A glutamate sits among the largely hydrophobic side chains that line the binding site of this target, a phytohormone-binding protein-like protein from Pentapetalae. The binder is a nanobody. All structures and changes in binding described here come from computation, and none has been confirmed by measurement.

Target sequence: MVKEIKTEAKVSVGIEALWKALAKDVASVTPKVIPNLVKNVEVTEGDGGIGTVFLFNFGSDVPKMSYQKEKIVELDEAVHKIGLQVIEGGHLNFGFSSYKTTFQLTPIQEEERFIMLRCV

Starting nanobody: QVQLVESGGGSVQAGGSLRLSCAASGSISSLGIKAWFRQAPGKGREGVAVIYGGAYYYDAVKGRFTISQDNAKNTLYLQMNSLKPEDTAMYYCAANEFDSLHGVIKMNVFAQYWGQGTQVTVSS

Backbone model:
């Protein structure tokens, strides 16, 4: 069964800054955001384009989930769209047969807005 | 859609305690990620505590602060004990409806909902 959850968030940050944080700096985790949840993120394959694989290593406080690998399976710089598929660990060990997160950023006149699509 | 309103800030002497509240205008249990952030003068905004399946804390507050929620009251809490002058900051609650890993690690940039903040001042 495929389940899609679509949510929309409005943020007061420029679309290029959001896109950089989301799609260019995927492996950069500021040490101060949530260090005990995500220990680090490594690029294990690729150069930032489609097919790039990220290894999320979880902190010692996370029970029963030590890592998750995600692959970029959609990337469109012109429309600010990125899709990330879990390929190993994480959600796949917790009852999901598949797990994909898609981000779509859409500018608005006063503020920027994005729509996230998630397929399970 | 969901509005977040912080309260409970104020001035306190070092060693004291405060409890911050974050009232949500909708169901807090349907929010996949709930967090407290803080921003001290001249510094960037940093994560303090987060609920994402479990509760996780920034090392500087671990053992002193406790994040919790009351689903019946749609309220997120931060209990702050043994306060230090370096805890002085504007405290914000934040939340995302989605429970994506990217949503939690980038929450300081693109959280769906932010409160307006409540000031905590700890004097020596």
């Amino acid at each position: 069964m495929v389940k899609e959850i679509k949510t929309e968030a409005k943020v007061s940050v420029g679309i290029e800054a959001l896109w950089k944080a989301l799609a260019k700096d995927v492996a950069s985790v500021t040490p101060k955001v949530i260090p005990n949840l995500v220990k680090n993120v490594e690029v294990t394959e690729g150069d930032g384009g489609i097919g790039t694989v990220f290894l999320f290593n979880f902190g010692s406080d996370v029970p029963k989930m030590s890592y998750q690998k995600e692959k970029i399976v959609e990337l469109d710089e012109a429309v600010h769209k990125i899709g990330l598929q879990v390929i190993e660990g994480g959600h796949l060990n917790f009852g999901f047969s598949s797990y994909k997160t898609t981000f779509q950023l859409t500018p608005i006149q006063e503020e920027e807005r994005f729509i996230m699509l998630r397929c399970v | 859609q969901v509005q977040l309103v912080e309260s409970g800030g104020g001035s306190v002497q070092a060693g004291g305690s405060l409890r911050l509240s974050c009232a949500a205008s909708g169901s807090i249990s349907s929010l996949g990620i709930k967090a407290w952030f803080r921003q001290a003068p001249g510094k960037g905004r940093e994560g303090v505590a987060v609920i994402y399946g479990g509760a996780y804390y920034y090392d500087a507050v671990k053992g002193r602060f406790t994040i919790s929620q009351d689903n019946a009251k749609n309220t997120l809490y931060l209990q702050m004990n043994s306060l230090k002058p370096e805890d002085t900051a504007m405290y914000y609650c934040a939340a995302n409806e989605f429970d994506s890993l990217h949503g939690v690690i980038k929450m300081n940039v693109f959280a769906q909902y932010w409160g307006q903040g409540t000031q905590v001042t700890v004097s020596s």

Residues are numbered sequentially along each chain, with no antibody numbering scheme. Every change is made to the running best binder, initially the starting nanobody.

## Trial 1: Leu101Gln/Phe110Leu

Would the Leu101Gln/Phe110Leu variant outcompete the running best for the target? No, it is predicted to lose. In the binder's CDR3, Leu101 lies against target Phe56 and Phe58; glutamine gives up Phe56 and hydrogen-bonds to target Glu70. The smaller Leu110 keeps target Leu22 and gains Ile115, but loses Leu18 and Phe114. The new bond may not repay the lost hydrophobic contact.

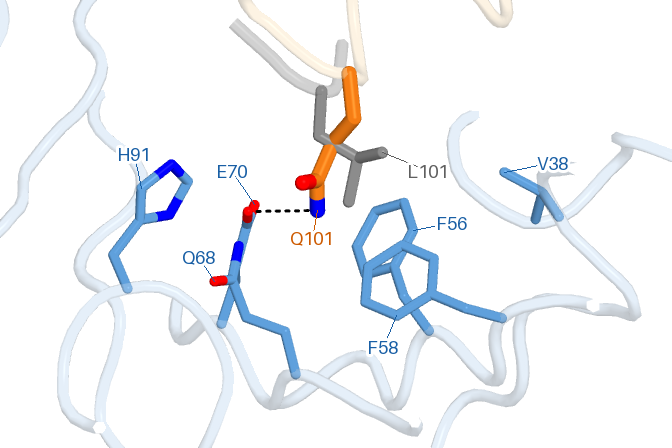
Leu101Gln is shown near target Phe56, Phe58 and Glu70, with the old side chain gray, the new one orange and target residues blue. Dashes in these pictures mark polar contacts in a single prediction; the text counts only contacts that most of the models share.

## Trial 2: Ile105Leu/Asn108Phe

Is Ile105Leu/Asn108Phe a stronger binder than the running best? No, it is predicted to be far weaker, with no reliable pose. CDR3's Ile105 nestles among target Val29, Ile34, Val38 and Phe56, while binder Asn108 has no lasting contact. Leucine's different branching might fit poorly, or phenylalanine might disturb the loop.

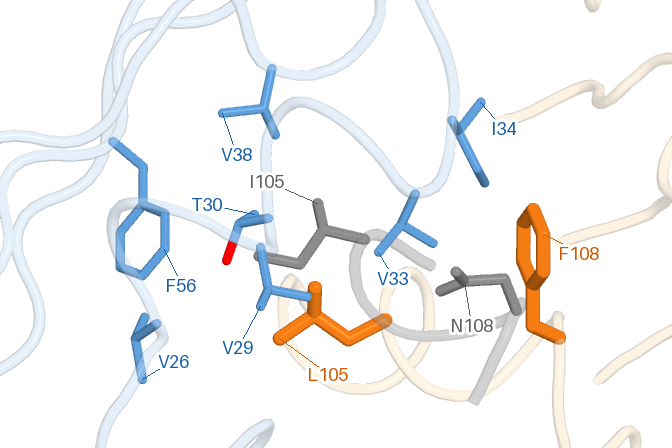
Ile105Leu/Asn108Phe is shown with target Val29, Ile34, Val38 and Phe56.

## Trial 3: Tyr52Lys/Ser100Thr

How does Tyr52Lys/Ser100Thr affect binding? Predicted binding is severely impaired, and the placement becomes uncertain. Tyr52 in CDR2 rests on target Leu37, and Ser100 in CDR3 on target Met116. A charge beside leucine or an extra methyl group in the loop could be responsible.

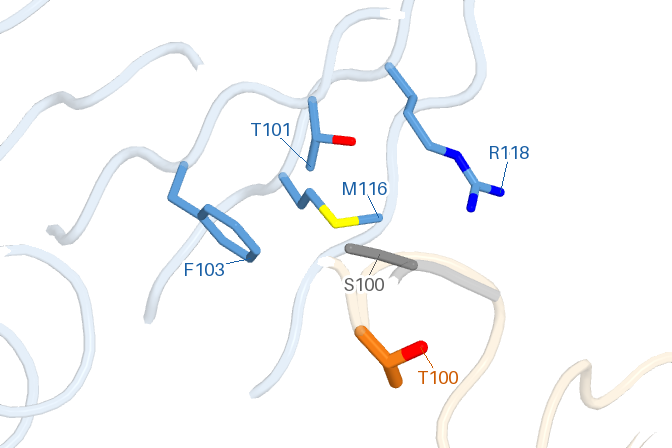
Ser100Thr, laid onto the earlier design's pose, appears with target Thr101, Phe103 and Met116.

## Trial 4: Ser100Val

Would Ser100Val win the target from the running best? No, it would be expected to lose badly, with no convincing pose. Here the serine beside target Met116 is changed alone. Valine adds bulk and removes a hydroxyl, and either may upset this part of CDR3.

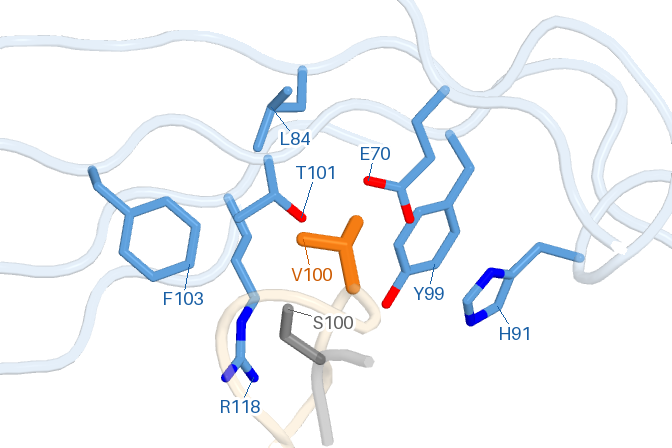
Ser100Val is shown with target Tyr99, Thr101 and Phe103.

## Trial 5: Tyr57Glu/Ser100Ala

Does Tyr57Glu/Ser100Ala bind more strongly than the running best? No, it is modelled as far weaker and finds no dependable pose. CDR2's Tyr57 bonds to target Asn36 through its backbone, which glutamate could in principle also do. Alanine removes the hydroxyl of binder Ser100 without adding bulk. That position may need to be both small and polar, although the paired change clouds the inference.

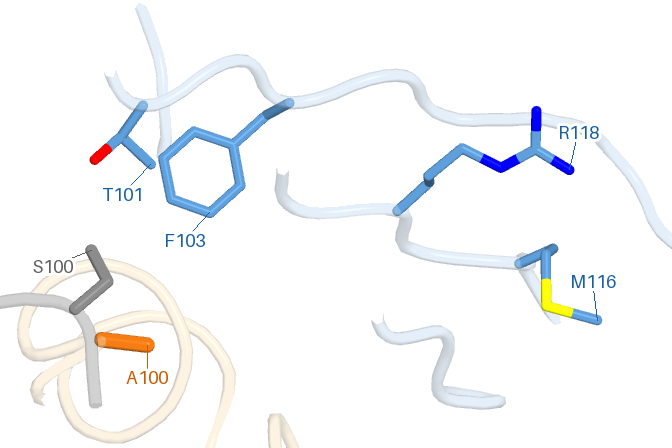
Ser100Ala is shown with target Thr101, Phe103 and Met116.

## Trial 6: Lys106Phe

What does Lys106Phe do to binding? Predicted binding improves, and this variant becomes the running best. CDR3's Lys106 hydrogen-bonds to the backbone of target Asp25 and Ser28, whereas phenylalanine settles against Ala21 and Leu22 in a target helix. Covering that nonpolar surface plausibly outweighs the bonds of a flexible lysine. The pose also shifts, moving binder Phe98 from target Met116 to Ile5, Leu117 and Cys119, so later trials start from somewhat different contacts.

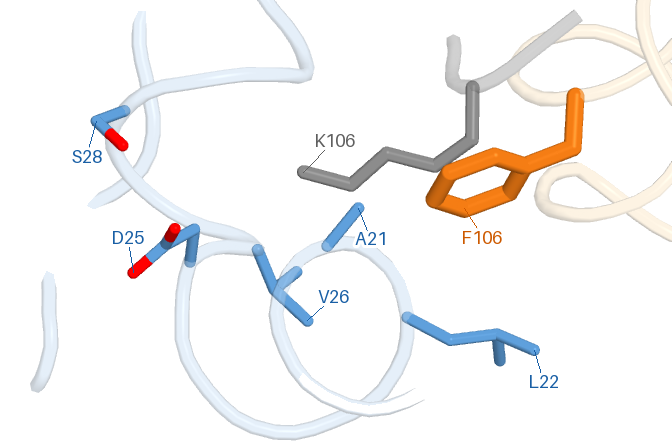
Lys106Phe is shown with target Ala21, Leu22, Asp25 and Ser28.

## Trial 7: Asp59Ser

Would Asp59Ser outcompete the running best? No, it is expected to lose. Asp59 in CDR2 now only grazes target Asn36, and the shorter serine makes no persistent contact. Binder Phe98 also slips from target Leu117 and Cys119 back to Met116. Aspartate may help hold the pose, though its faint contact explains little.

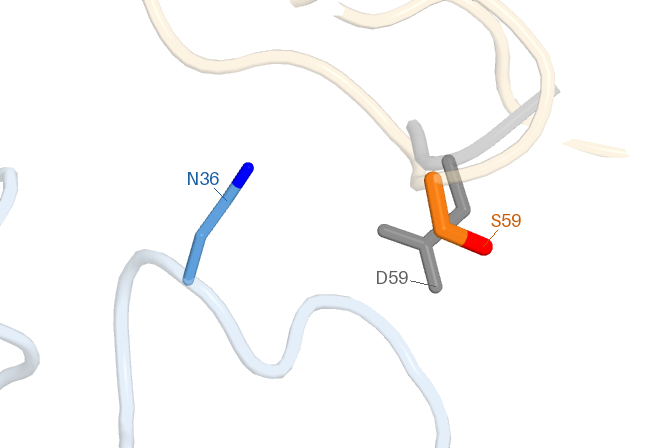
Asp59Ser is shown beside target Asn36.

## Trial 8: Phe110Met

Is Phe110Met a stronger binder than the running best? No, it is computed to be weaker. CDR3's Phe110 now meets target Phe103 and Ile115; methionine keeps Ile115 but trades Phe103 for Leu18. Binder Phe98 loses target Ile5, and binder His102 loses its packing against Glu70. In this setting, the flexible chain may support the loop less well than the ring.

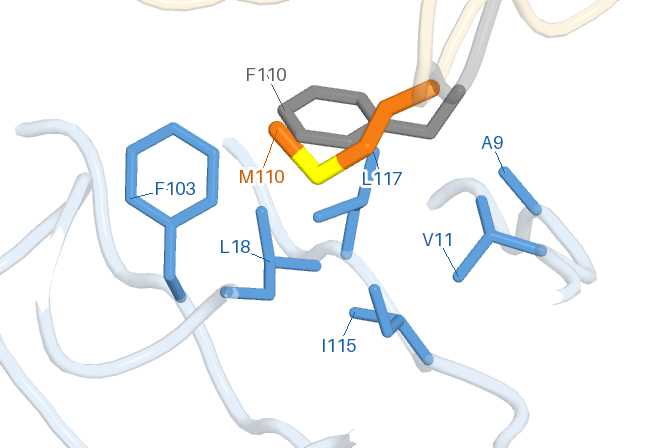
Phe110Met is shown with target Leu18, Phe103 and Ile115.

## Trial 9: Ile105Val

How does binding respond to Ile105Val? It is predicted to suffer. Binder Ile105 now sits on target Thr30, and valine touches both Thr30 and Val33. Binder Phe98, however, leaves target Ile5, Leu117 and Cys119. Removing one carbon may reseat CDR3, so a local gain need not help the whole interface.

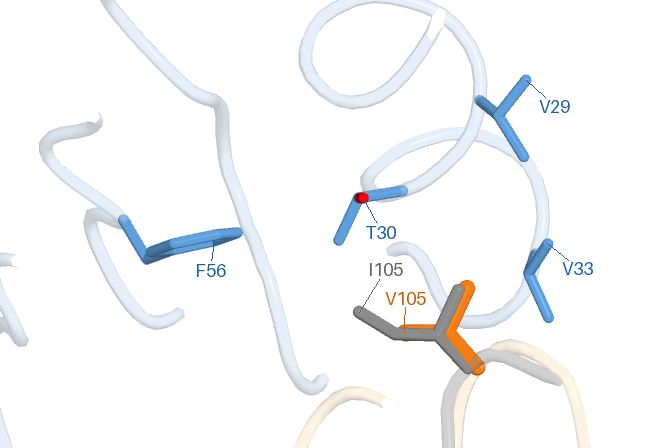
Ile105Val is shown with target Val29, Thr30 and Val33.

## Trial 10: Val109Glu/Phe110Met

Would Val109Glu/Phe110Met beat the running best to the target? No, the prediction is that it loses. CDR3's Val109 fits against target Val11 and Leu18, while glutamate only brushes Val13 and Leu18. Binder Met110 reaches target Leu18, Leu22, Phe103 and Phe114. A carboxylate probably suits this greasy patch poorly, but the methionine is unfavorable on its own too.

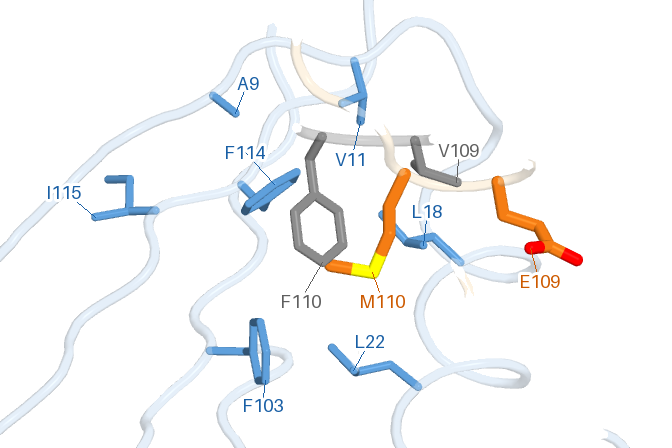
Val109Glu/Phe110Met is shown with target Val11, Leu18, Leu22 and Phe103.

## Trial 11: Val109Leu

Does Val109Leu bind more tightly than the running best? No, its predicted binding is weaker. Leucine is larger than valine, yet it only skims target Val11, Val13 and Leu18, and binder Ser100 loses its packing against target Tyr99. Hydrophobicity alone seems insufficient here; valine's compact shape probably matters.

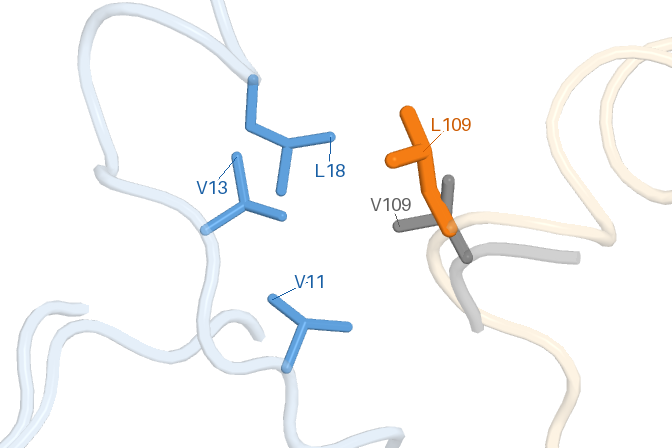
Val109Leu is shown with target Val11, Val13 and Leu18.

## Trial 12: Phe98Asn/Phe110Met

What is the effect of Phe98Asn/Phe110Met? Computed binding improves, and both changes enter the running best. CDR3's Phe98 lies against target Ile5, Thr7, Leu117 and Cys119; asparagine replaces that packing with a hydrogen bond to Thr7. Binder Met110 contacts target Leu18, Leu22 and Phe103. Since Phe110Met alone loses to the same running best, the gain seems to need Asn98, by itself or in cooperation with methionine. Perhaps removing the ring lets the loop settle differently.

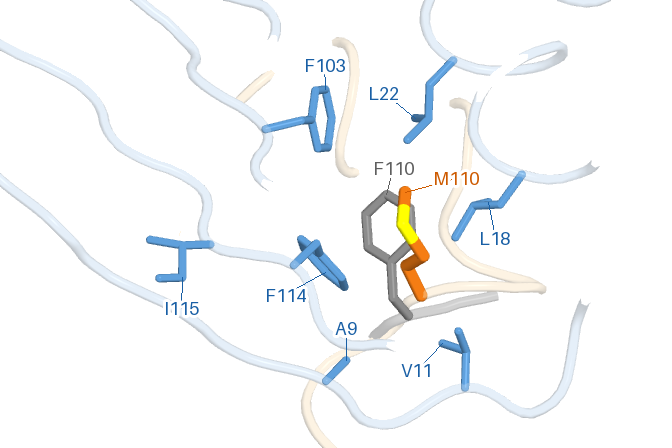
Phe110Met is shown with target Leu18, Leu22, Phe103 and Ile115.

## Trial 13: Tyr58Arg

Would Tyr58Arg outcompete the running best? No, it is modelled as losing. CDR2's Tyr58 rests on target Val33 and Ile34 and hydrogen-bonds to the Val33 backbone. Arginine makes only glancing contact from target Lys32 to Pro35, and binder Ser100 loses its bond to target Thr101. A flat ring probably suits this surface better than a flexible positive charge near a lysine.

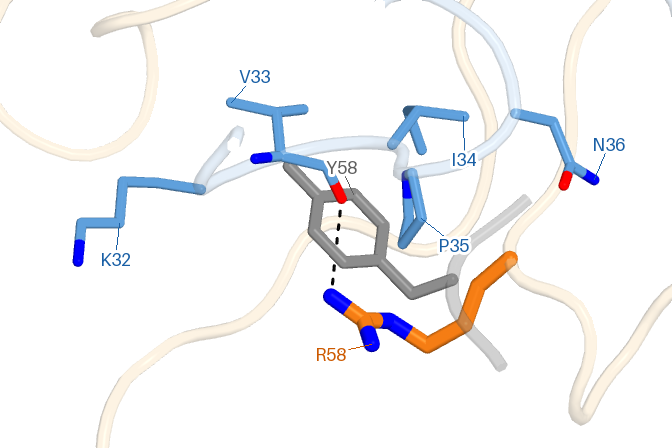
Tyr58Arg is shown with target Lys32, Val33, Ile34 and Pro35.

## Trial 14: Asp99His/Leu101Gly

Is Asp99His/Leu101Gly stronger than the running best? No, it is predicted to bind far more weakly. CDR3's Asp99 hydrogen-bonds to target His91 and Tyr99, while histidine engages only His91. Binder Gly101 makes a backbone bond to target Glu70 but has no side chain to cover Phe56 and Phe58. Lost polar anchoring, lost packing and a floppier loop could all contribute.

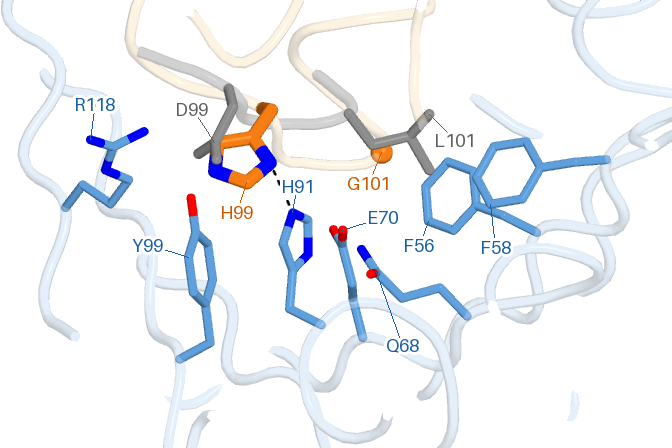
Asp99His/Leu101Gly is shown with target Phe56, Phe58, Glu70, His91 and Tyr99.

## Trial 15: Leu101Asn/His102Lys

How does Leu101Asn/His102Lys change binding? Predicted binding is greatly impaired. CDR3's His102 hydrogen-bonds to target Glu70 and fits against Leu84, Thr101 and Phe103. Lysine, despite its charge, leaves Glu70 and bonds to the target's Leu22 backbone. Binder Asn101 bonds to Glu70 instead, while still touching target Phe56 and Phe58. Burying these polar groups among hydrophobic ones is probably costly.

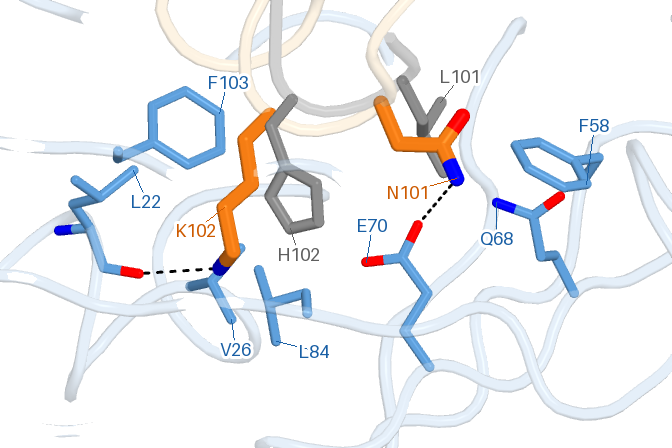
Leu101Asn/His102Lys is shown with target Leu22, Phe58, Glu70, Leu84 and Phe103.

## Trial 16: Tyr56Val

Would Tyr56Val outcompete the running best? Yes, it is predicted to win, and it is kept. CDR2's Tyr56 touches target Leu37 and Val62, whereas valine sits against Asn36 and Leu37. A compact side chain may fit this target loop more snugly. Binder Asn98 loses its bond to target Thr7, so that bond appears dispensable.

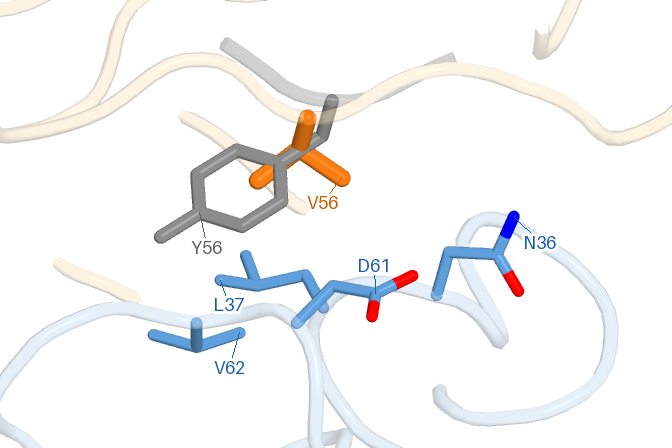
Tyr56Val is shown with target Asn36, Leu37, Asp61 and Val62.

## What the target wants

The best design overall carries Tyr56Val/Phe98Asn/Lys106Phe/Phe110Met. Its predicted binding is far better than the starting nanobody's, and its interface is modelled with confidence.

Final nanobody: QVQLVESGGGSVQAGGSLRLSCAASGSISSLGIKAWFRQAPGKGREGVAVIYGGAVYYDAVKGRFTISQDNAKNTLYLQMNSLKPEDTAMYYCAANENDSLHGVIFMNVMAQYWGQGTQVTVSS

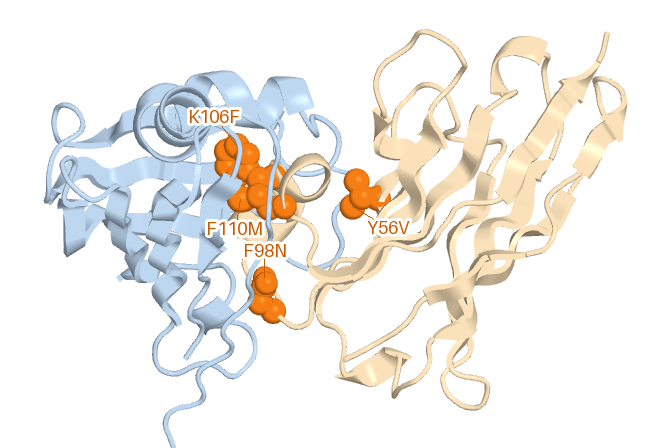
The final complex shows the target in pale blue and the binder in pale orange, with side chains that differ from the start as orange spheres.

The predictions favor a CDR3 that pairs a few polar anchors with well-fitted hydrophobic side chains. Binder Asp99 and Ser100 hydrogen-bond around target Tyr99 and Thr101, and binder His102 pairs with target Glu70. Binder Leu101 covers target Phe56 and Phe58, while Ile105 meets target Thr30 and Val109 meets target Val11. Binder position 106 favors an aromatic ring against target Ala21 and Leu22. Methionine at binder position 110 is favored only alongside Asn98.

In CDR2, the predictions favor a compact valine at position 56 beside target Leu37, tyrosine at 58 against target Val33 and Ile34, and aspartate at 59 by target Asn36. Framework Lys62 adds a salt bridge to target Asp61.

They argue against replacing binder Ser100, resizing Ile105 or Val109, and putting charges on nonpolar patches. Every variant that trades binder Leu101 for a bond to target Glu70 is also predicted to bind less well, although each carries a second change.